Side-chain substitutions in a minibinder against a NusA domain protein

Target, a transcription factor NusA N-terminal domain-containing protein from an Actinomycetota bacterium (possibly one domain of it): MKLGSDIKQAIESLALDKGVDVDSMYEALVSAFRSAYMRIPGAAEEARVTLDPDSGEITVYAQELDVDGNVIKEWEPDISDSDLEE

Starting design, an 83-residue minibinder: MTFKEAIERLDAIKLDPKEEENAFALKYGARGGLLQAAEGVEEDDPEYVRRNGTLADLLLEKLADIKPEAREIAIEVYERIAQ

Structure prediction before any mutation:
């Protein structure tokens, strides 16, 4: 998914304008995508999200864990608009 | 408007993740921010509400520049988080 190459400047400007820590805003952005994924029916048990702030590319990685909590599989899920209606 | 009501209205704006990749990413991130803001309301955590609502408003405003039907949602979310 692509947020646009201007997302870095937008987040940093917003953090300055609202007096919020920039790292907290990036964490909120990453967490927002993870939360959106985790609410889809059939979502994996866990997920991680990466953001490339220079390109604005953001990627959700679905994760399968073992009984000890180690990641044993990881894949990019197929995300569609129809999944959000649930 | 509640954050949950904002999510319902946002979900009505149907986007193809392949054909409208930027608009879909903005919708998806805004939806996640609104979900987290709604959790903050339930947990009575006003800083968490403000942070996630502010993030959602940014993403909704950018979406509204592409999909004008998102403009009213963005305005109402801005007013909810408030000033």
């Amino acid at each position: 998914m692509k947020l646009g190459s201007d997302i870095k400047q937008a987040i940093e400007s917003l953090a300055l304008d609202k007096g919020v820590d920039v790292d907290s805003m990036y964490e909120a952005l990453v967490s927002a995508f993870r939360s959106a994924y985790m609410r889809i029916p059939g979502a994996a048990e866990e997920a991680r999200v990466t953001l490339d702030p220079d390109s604005g590319e953001i990627t959700v990685y679905a994760q399968e864990l073992d009984v000890d909590g180690n990641v044993i599989k990881e894949w990019e899920p197929d995300i569609s608009d129809s999944d959000l209606e649930e | 408007m509640t954050f949950k009501e904002a999510i319902e209205r946002l979900d009505a704006i149907k986007l193809d993740p392949k054909e409208e990749e930027n608009a879909f990413a903005l919708k998806y991130g805004a939806r996640g921010g609104l979900l987290q803001a709604a959790e903050g309301v339930e947990e009575d955590d006003p800083e968490y509400v403000r942070r996630n609502g502010t993030l959602a408003d940014l993403l909704l405003e950018k979406l509204a520049d592409i999909k004008p039907e998102a403009r009213e949602i963005a305005i109402e979310v801005y007013e909810r988080i408030a000033q």

The site combined the target's helices with loops near both ends of its chain. The binder's second helix lay against target Met1, Phe33, Ala36, Ile79 and Leu84, with polar contacts to target Ser31, Ser35 and Asp81. Its third helix covered target Ala10, Leu14, Ala28 and Leu29, and the loop after its first helix reached target Glu85. Every structure and binding effect described here was computed rather than measured.

The first mutant had alanine in place of binder Gly32 and arginine in place of Tyr78. With this pair included, the binder was predicted to track the starting design closely. The new methyl group, on the second helix, rested against target Ala32, while binder Gln36 lost its hydrogen bond to target Ser31. Position 78, on the fourth helix, made no lasting contact with either side chain. Neither substitution was kept.

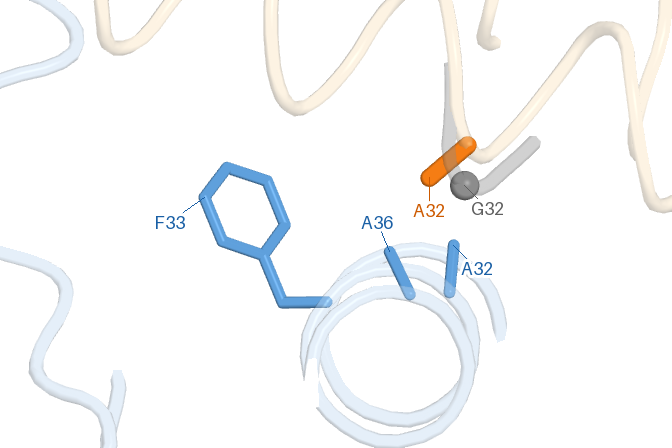
Alanine in place of binder Gly32 near target Ala32, Phe33 and Ala36, with the old residue gray, the new orange and the target's blue. In every panel, a dashed line is a polar contact in that particular model; the discussion ignores those that don't recur across predictions.

With isoleucine in place of binder Lys14 and aspartate in place of Asn22, the modelled interaction suffered. The loop lysine's salt bridge to target Glu85 disappeared, as did hydrogen bonds from the second-helix asparagine to the backbone of target Lys2 and Leu3. Isoleucine has no charge and aspartate lacks asparagine's donor group, so either could have been responsible.

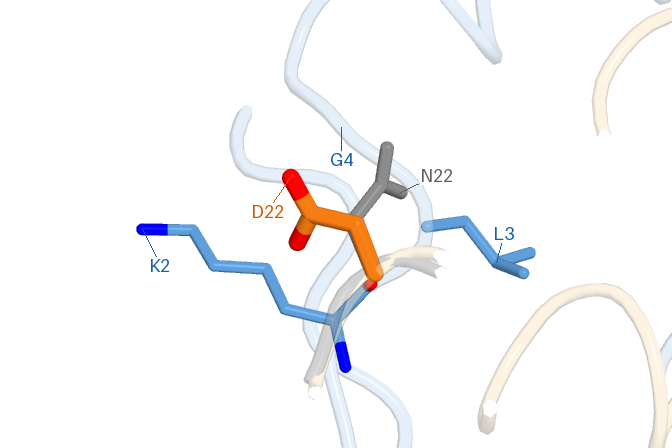
Aspartate in place of binder Asn22, with target Lys2, Leu3 and Gly4.

For asparagine in place of binder Lys62, predicted binding went down. This third-helix lysine had formed a salt bridge with target Asp6 and leaned on target Ile7, whereas the shorter, neutral asparagine held on to neither. Reach and positive charge both seemed useful here.

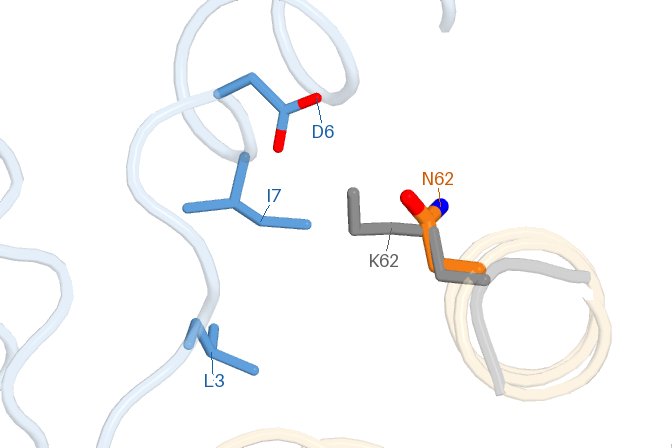
Asparagine in place of binder Lys62, with target Leu3, Asp6 and Ile7.

As long as it carried serine in place of Asn22 and glutamate in place of Tyr28, the binder was expected to underperform the starting design. The second-helix tyrosine had filled a largely hydrophobic pocket of target Met1, Phe33, Ala36, Tyr37, Ile40, Ile79 and Leu84. Glutamate reached only the first two and put its negative charge near target Asp81. That was a plausible penalty, although serine also gave up the asparagine's hydrogen bonds.

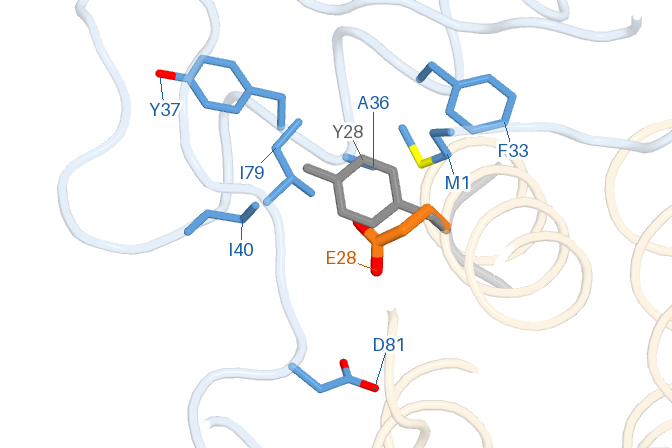
Glutamate in place of binder Tyr28, with target Met1, Phe33, Ala36, Tyr37, Ile40, Ile79 and Asp81.

With asparagine in place of binder Asp11 and serine in place of Thr54, the modelled interaction benefited. On the first helix, aspartate had only grazed target Leu84, but asparagine hydrogen-bonded to its backbone, perhaps because an amide can donate where a carboxylate cannot. On the third helix, serine kept threonine's contact with target Lys18 but not Leu14. Binder Arg31 also gained a hydrogen bond to the backbone of target Glu86. The substitutions could not be credited separately, and both entered the best design so far.

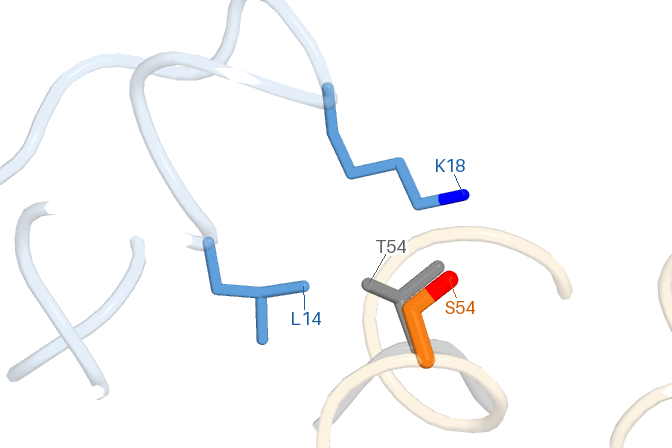
Serine in place of binder Thr54, with target Leu14 and Lys18.

For arginine in place of binder Leu15, predicted binding fell sharply. The backbone of this loop residue had hydrogen-bonded to target Asp81. With arginine that bond vanished, the binder shifted on the target, and binder Asn22 lost its hold on the target's backbone. The leucine may have helped to shape the loop.

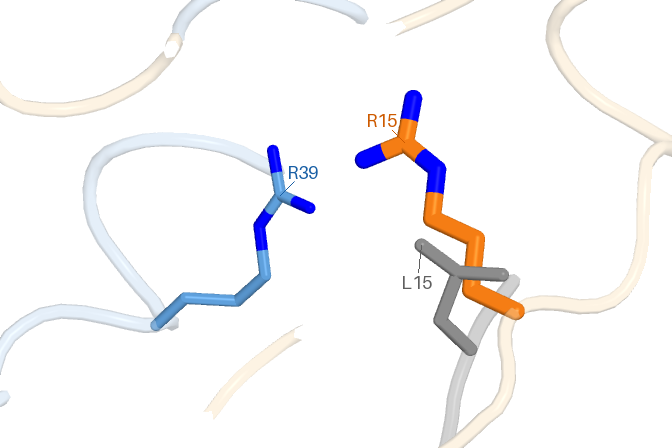
Arginine in place of binder Leu15, with target Arg39 and the old binder laid onto the new pose.

With arginine in place of Lys14 and glutamine in place of Glu21, the binder was predicted to fall far short of the best design so far. The lysine had paired with target Glu85, and the second-helix glutamate had touched target Lys2 while lying near the like charge of target Glu57. Although both changes were chemically mild, the mutant could not be placed reliably on the target, leaving no contacts to explain the loss.

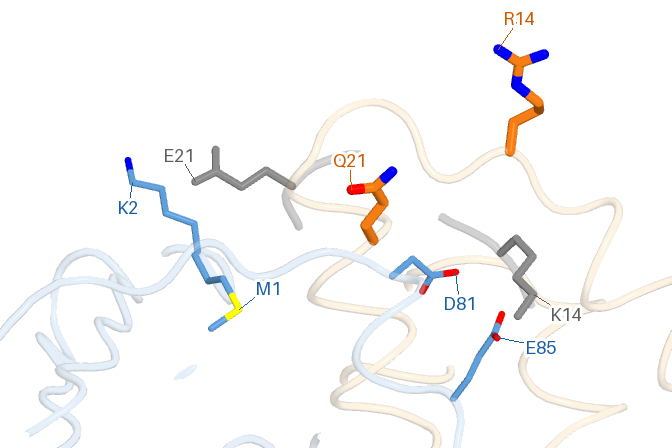
Arginine and glutamine in place of binder Lys14 and Glu21, overlaid on the earlier pose, with target Met1, Lys2, Asp81 and Glu85.

Given leucine in place of binder Glu21 and valine in place of Leu58, the computed interaction suffered. The new leucine still touched target Lys2, but valine, on the third helix, kept target Leu14 while losing Ala10. Valine is shorter than leucine and less suited to a helix, which may have mattered, though its effect was not isolated.

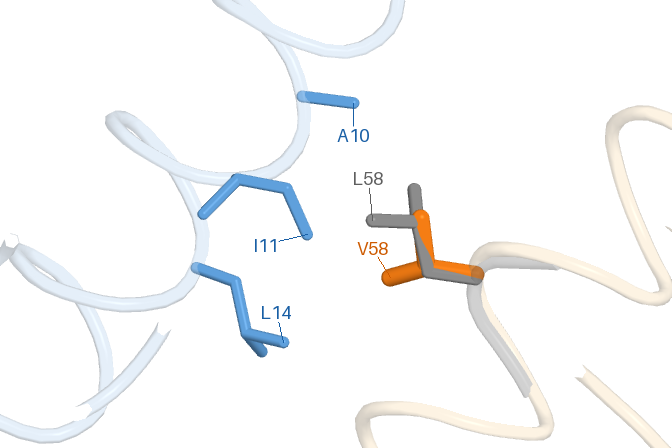
Valine in place of binder Leu58, with target Ala10, Ile11 and Leu14.

For tyrosine in place of binder Gly33, predicted binding dropped steeply. The second-helix glycine had scarcely met target Ala32. Tyrosine pressed against target Ala28, Leu29 and Ala32 and hydrogen-bonded to the Leu29 backbone, but binder Gln36 lost its bond to target Ser35. The ring probably crowded a close approach between helices, making new contacts at the expense of existing ones.

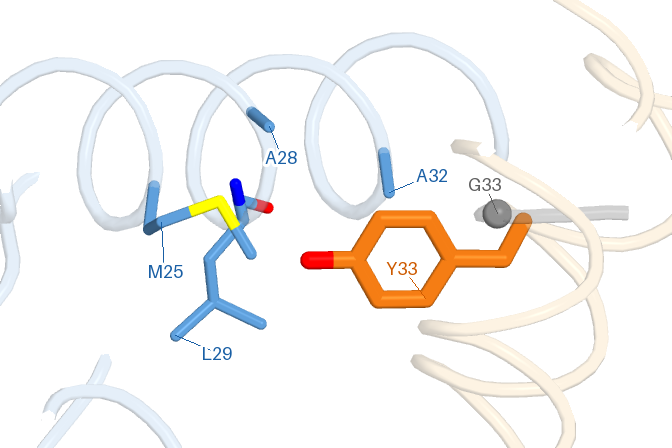
Tyrosine in place of binder Gly33, with target Met25, Ala28, Leu29 and Ala32.

As long as alanine stood in place of Gln36, the binder was expected to trail the best design so far by a wide margin. From the second helix, glutamine had hydrogen-bonded to target Ser31 and Ser35 and lain against target Ala32. Alanine kept none of this, and hydrogen bonds from binder Asn22 and Arg31 were lost too. A polar group reaching the serines appeared to steady the wider interface.

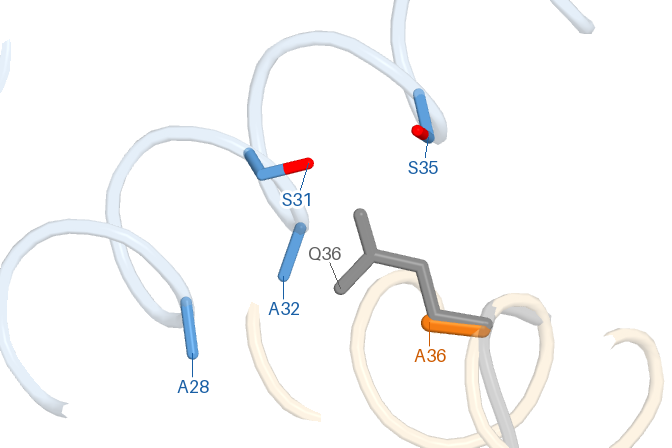
Alanine in place of binder Gln36, with target Ala28, Ser31, Ala32 and Ser35.

In the mutant with valine in place of binder Ile13 and phenylalanine in place of Glu21, the modelled interaction weakened. Loop position 13 only brushed target Asp81 before and after, while phenylalanine largely lost the glutamate's contact with target Lys2. These small differences did not clearly explain the result.

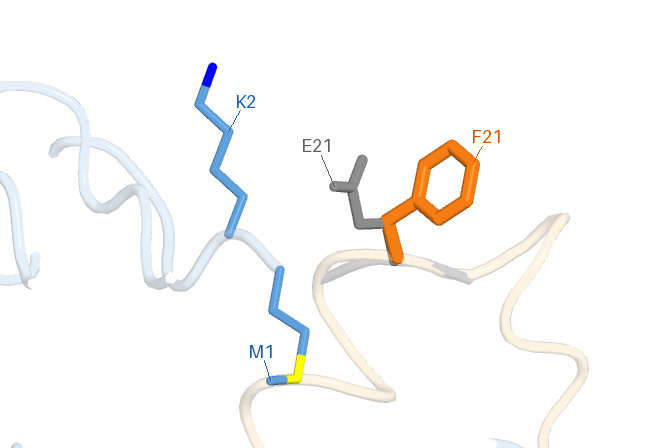
Phenylalanine in place of binder Glu21, with target Met1 and Lys2.

For histidine in place of binder Phe24 and methionine in place of Leu26, predicted binding went down. The phenylalanine had lain across target Met1, Ile79, Ser80, Asp81 and Leu84, a surface that the smaller, more polar histidine hardly reached. Methionine also loosened the leucine's contact with target Leu3. Poorer packing along the second helix was the likely cause, with each substitution's share unknown.

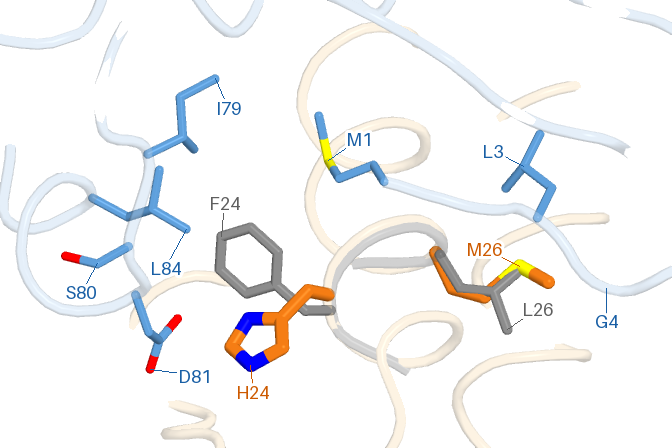
Histidine and methionine in place of binder Phe24 and Leu26, with target Met1, Leu3, Ile79, Ser80, Asp81 and Leu84.

Carrying glutamate in place of Ala25 and arginine in place of Leu26, the binder was predicted to do far worse than the best design so far. Alanine had nestled against target Met1, Lys2 and Leu3, and leucine against that same Leu3. No trustworthy arrangement of the complex emerged, so it was only an inference that long, charged side chains fitted this snug patch poorly.

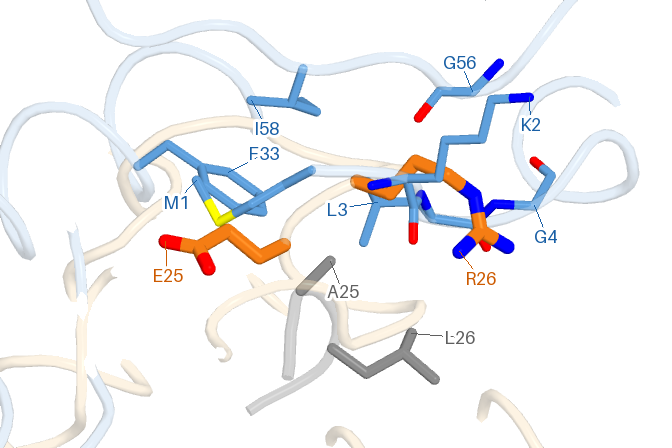
Glutamate and arginine in place of binder Ala25 and Leu26, overlaid on the earlier pose, with target Met1, Lys2, Leu3, Phe33 and Ile58.

With arginine in place of binder Asn22 and asparagine in place of Gln36, the computed interaction benefited. Arginine kept the hydrogen bond to the backbone of target Leu3, though not Lys2, packed against that leucine and added a salt bridge to target Asp6. The shorter amide at position 36 gave up packing but still bonded to target Ser31 and Ser35. The added charge pair was a plausible contributor, but neither substitution was tried alone. Both were carried forward.

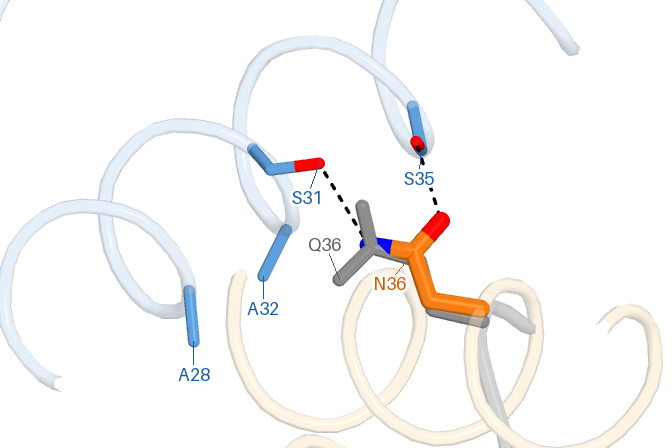
Asparagine in place of binder Gln36, with target Ala28, Ser31, Ala32 and Ser35.

For leucine in place of binder Tyr28, predicted binding went up. Leucine retained target Met1, Phe33, Ala36, Ile79 and Leu84 while giving up target Tyr37, including the hydrogen bond to its backbone. Binder Leu15 also recovered its bond to target Asp81, lost in the preceding step. Together with the earlier glutamate mutant, this suggested that the pocket favored a hydrophobic side chain but needed neither ring nor hydroxyl. This became the best design so far.

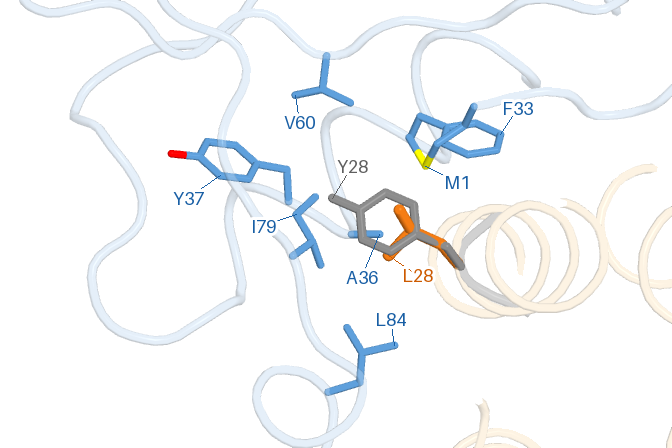
Leucine in place of binder Tyr28, with target Met1, Phe33, Ala36, Tyr37, Val60, Ile79 and Leu84.

As long as it had arginine in place of Pro17, the binder was expected to lag far behind the best design so far. The loop proline had rested on target Ser80, and the mutant found no convincing placement. Proline restricts the backbone, so replacing it may have loosened the loop, but there were no reliable contacts to confirm this.

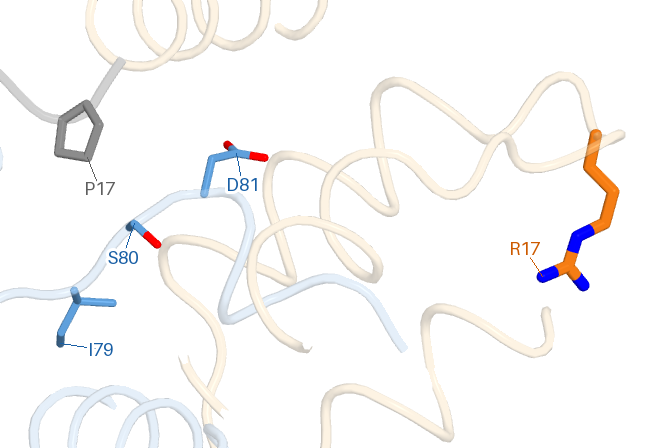
Arginine in place of binder Pro17, overlaid on the earlier pose, with target Ile79, Ser80 and Asp81.

With histidine in place of binder Lys14, the modelled interaction was essentially unaffected. The salt bridge to target Glu85 gave way to a hydrogen bond with target Asp81, so one polar contact apparently compensated for another along this acidic stretch. The lysine was retained.

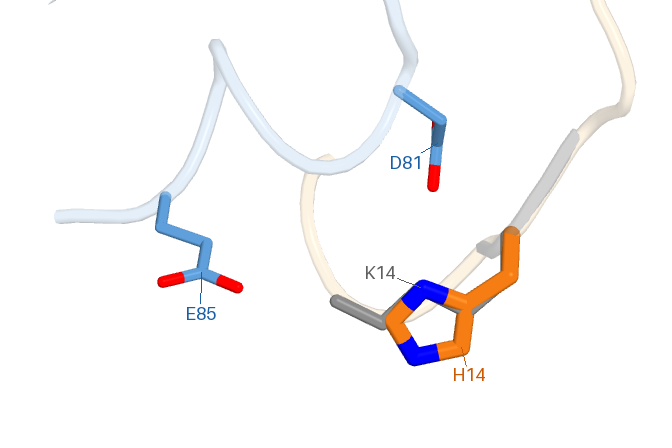
Histidine in place of binder Lys14, with target Asp81 and Glu85.

For glutamate in place of binder Leu15 and serine in place of Gly32, predicted binding fell greatly. Position 15 again lost its backbone bond to target Asp81. Serine touched target Ala32 and hydrogen-bonded to its backbone, but binder Asn36 let go of target Ser31 and Ser35. A disturbed loop, crowding between helices or both could have accounted for the loss.

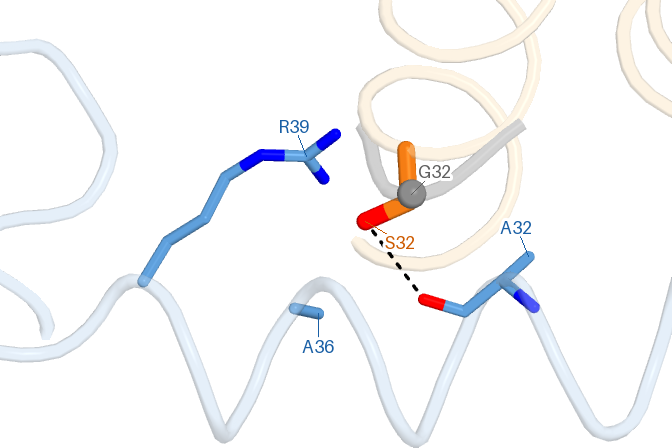
Serine in place of binder Gly32, with target Ala32, Ala36 and Arg39.

With phenylalanine in place of Ala25, the binder was predicted to underperform the best design so far severely. Alanine had by now packed only against target Met1, and the ring also reached target Leu3, Phe33 and Ile58. However, binder Arg22 lost target Leu3, and binder Ser54 lost target Lys18. The extra bulk probably pushed established contacts apart.

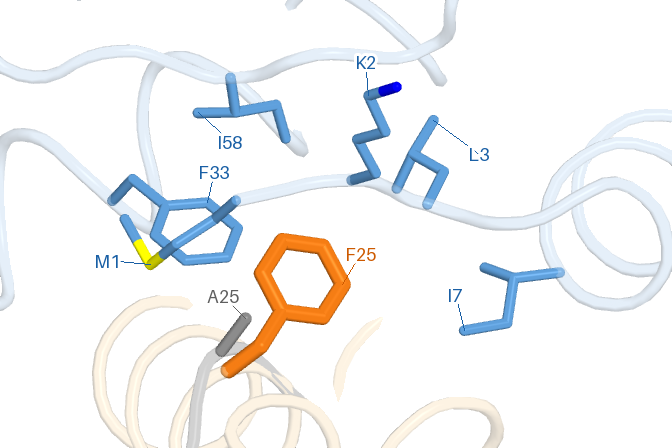
Phenylalanine in place of binder Ala25, with target Met1, Lys2, Leu3, Ile7, Phe33 and Ile58.

The best design overall carried the new residues Asn11, Arg22, Leu28, Asn36 and Ser54. Its interface was modelled with confidence, and it was predicted to bind far better than the starting design.

Final design: MTFKEAIERLNAIKLDPKEEERAFALKLGARGGLLNAAEGVEEDDPEYVRRNGSLADLLLEKLADIKPEAREIAIEVYERIAQ

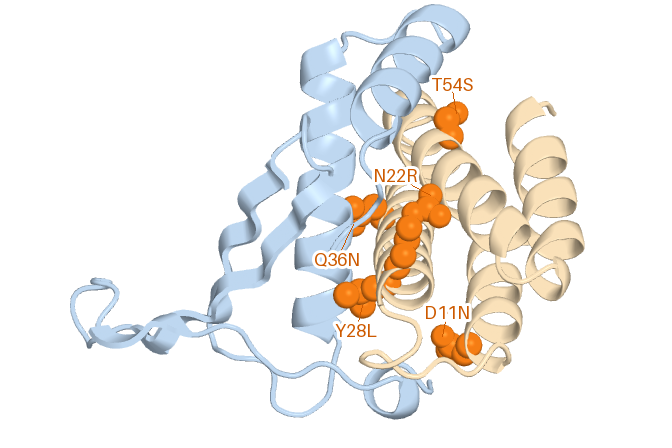
The final complex, with the target pale blue, the binder pale orange and side chains that differ from the start as orange spheres.

The predictions favored a binder with a hydrophobic center: Leu28 in the pocket around target Phe33, Phe24 against target Ile79 and Leu84, and Leu55 and Leu58 on the target's helices. Around it they favored an amide at binder position 36 for target Ser31 and Ser35, and long, positive side chains at binder positions 22 and 62 for target Asp6. Binder Asn11, Lys27 and Arg31 held the target's acidic tail, although Asn11 was tested only together with Ser54 and the other two were never varied. Binder position 14 accepted either lysine or histidine.

The predictions also favored keeping the binder's Leu15 and Pro17 in the loop, and small residues at positions 25, 32 and 33. They disfavored aromatic bulk at binder positions 25 and 33, despite the contacts it added, and, on the weaker evidence of paired substitutions, negative charge at positions 22, 25 and 28 or any of the replacements tried for Glu21.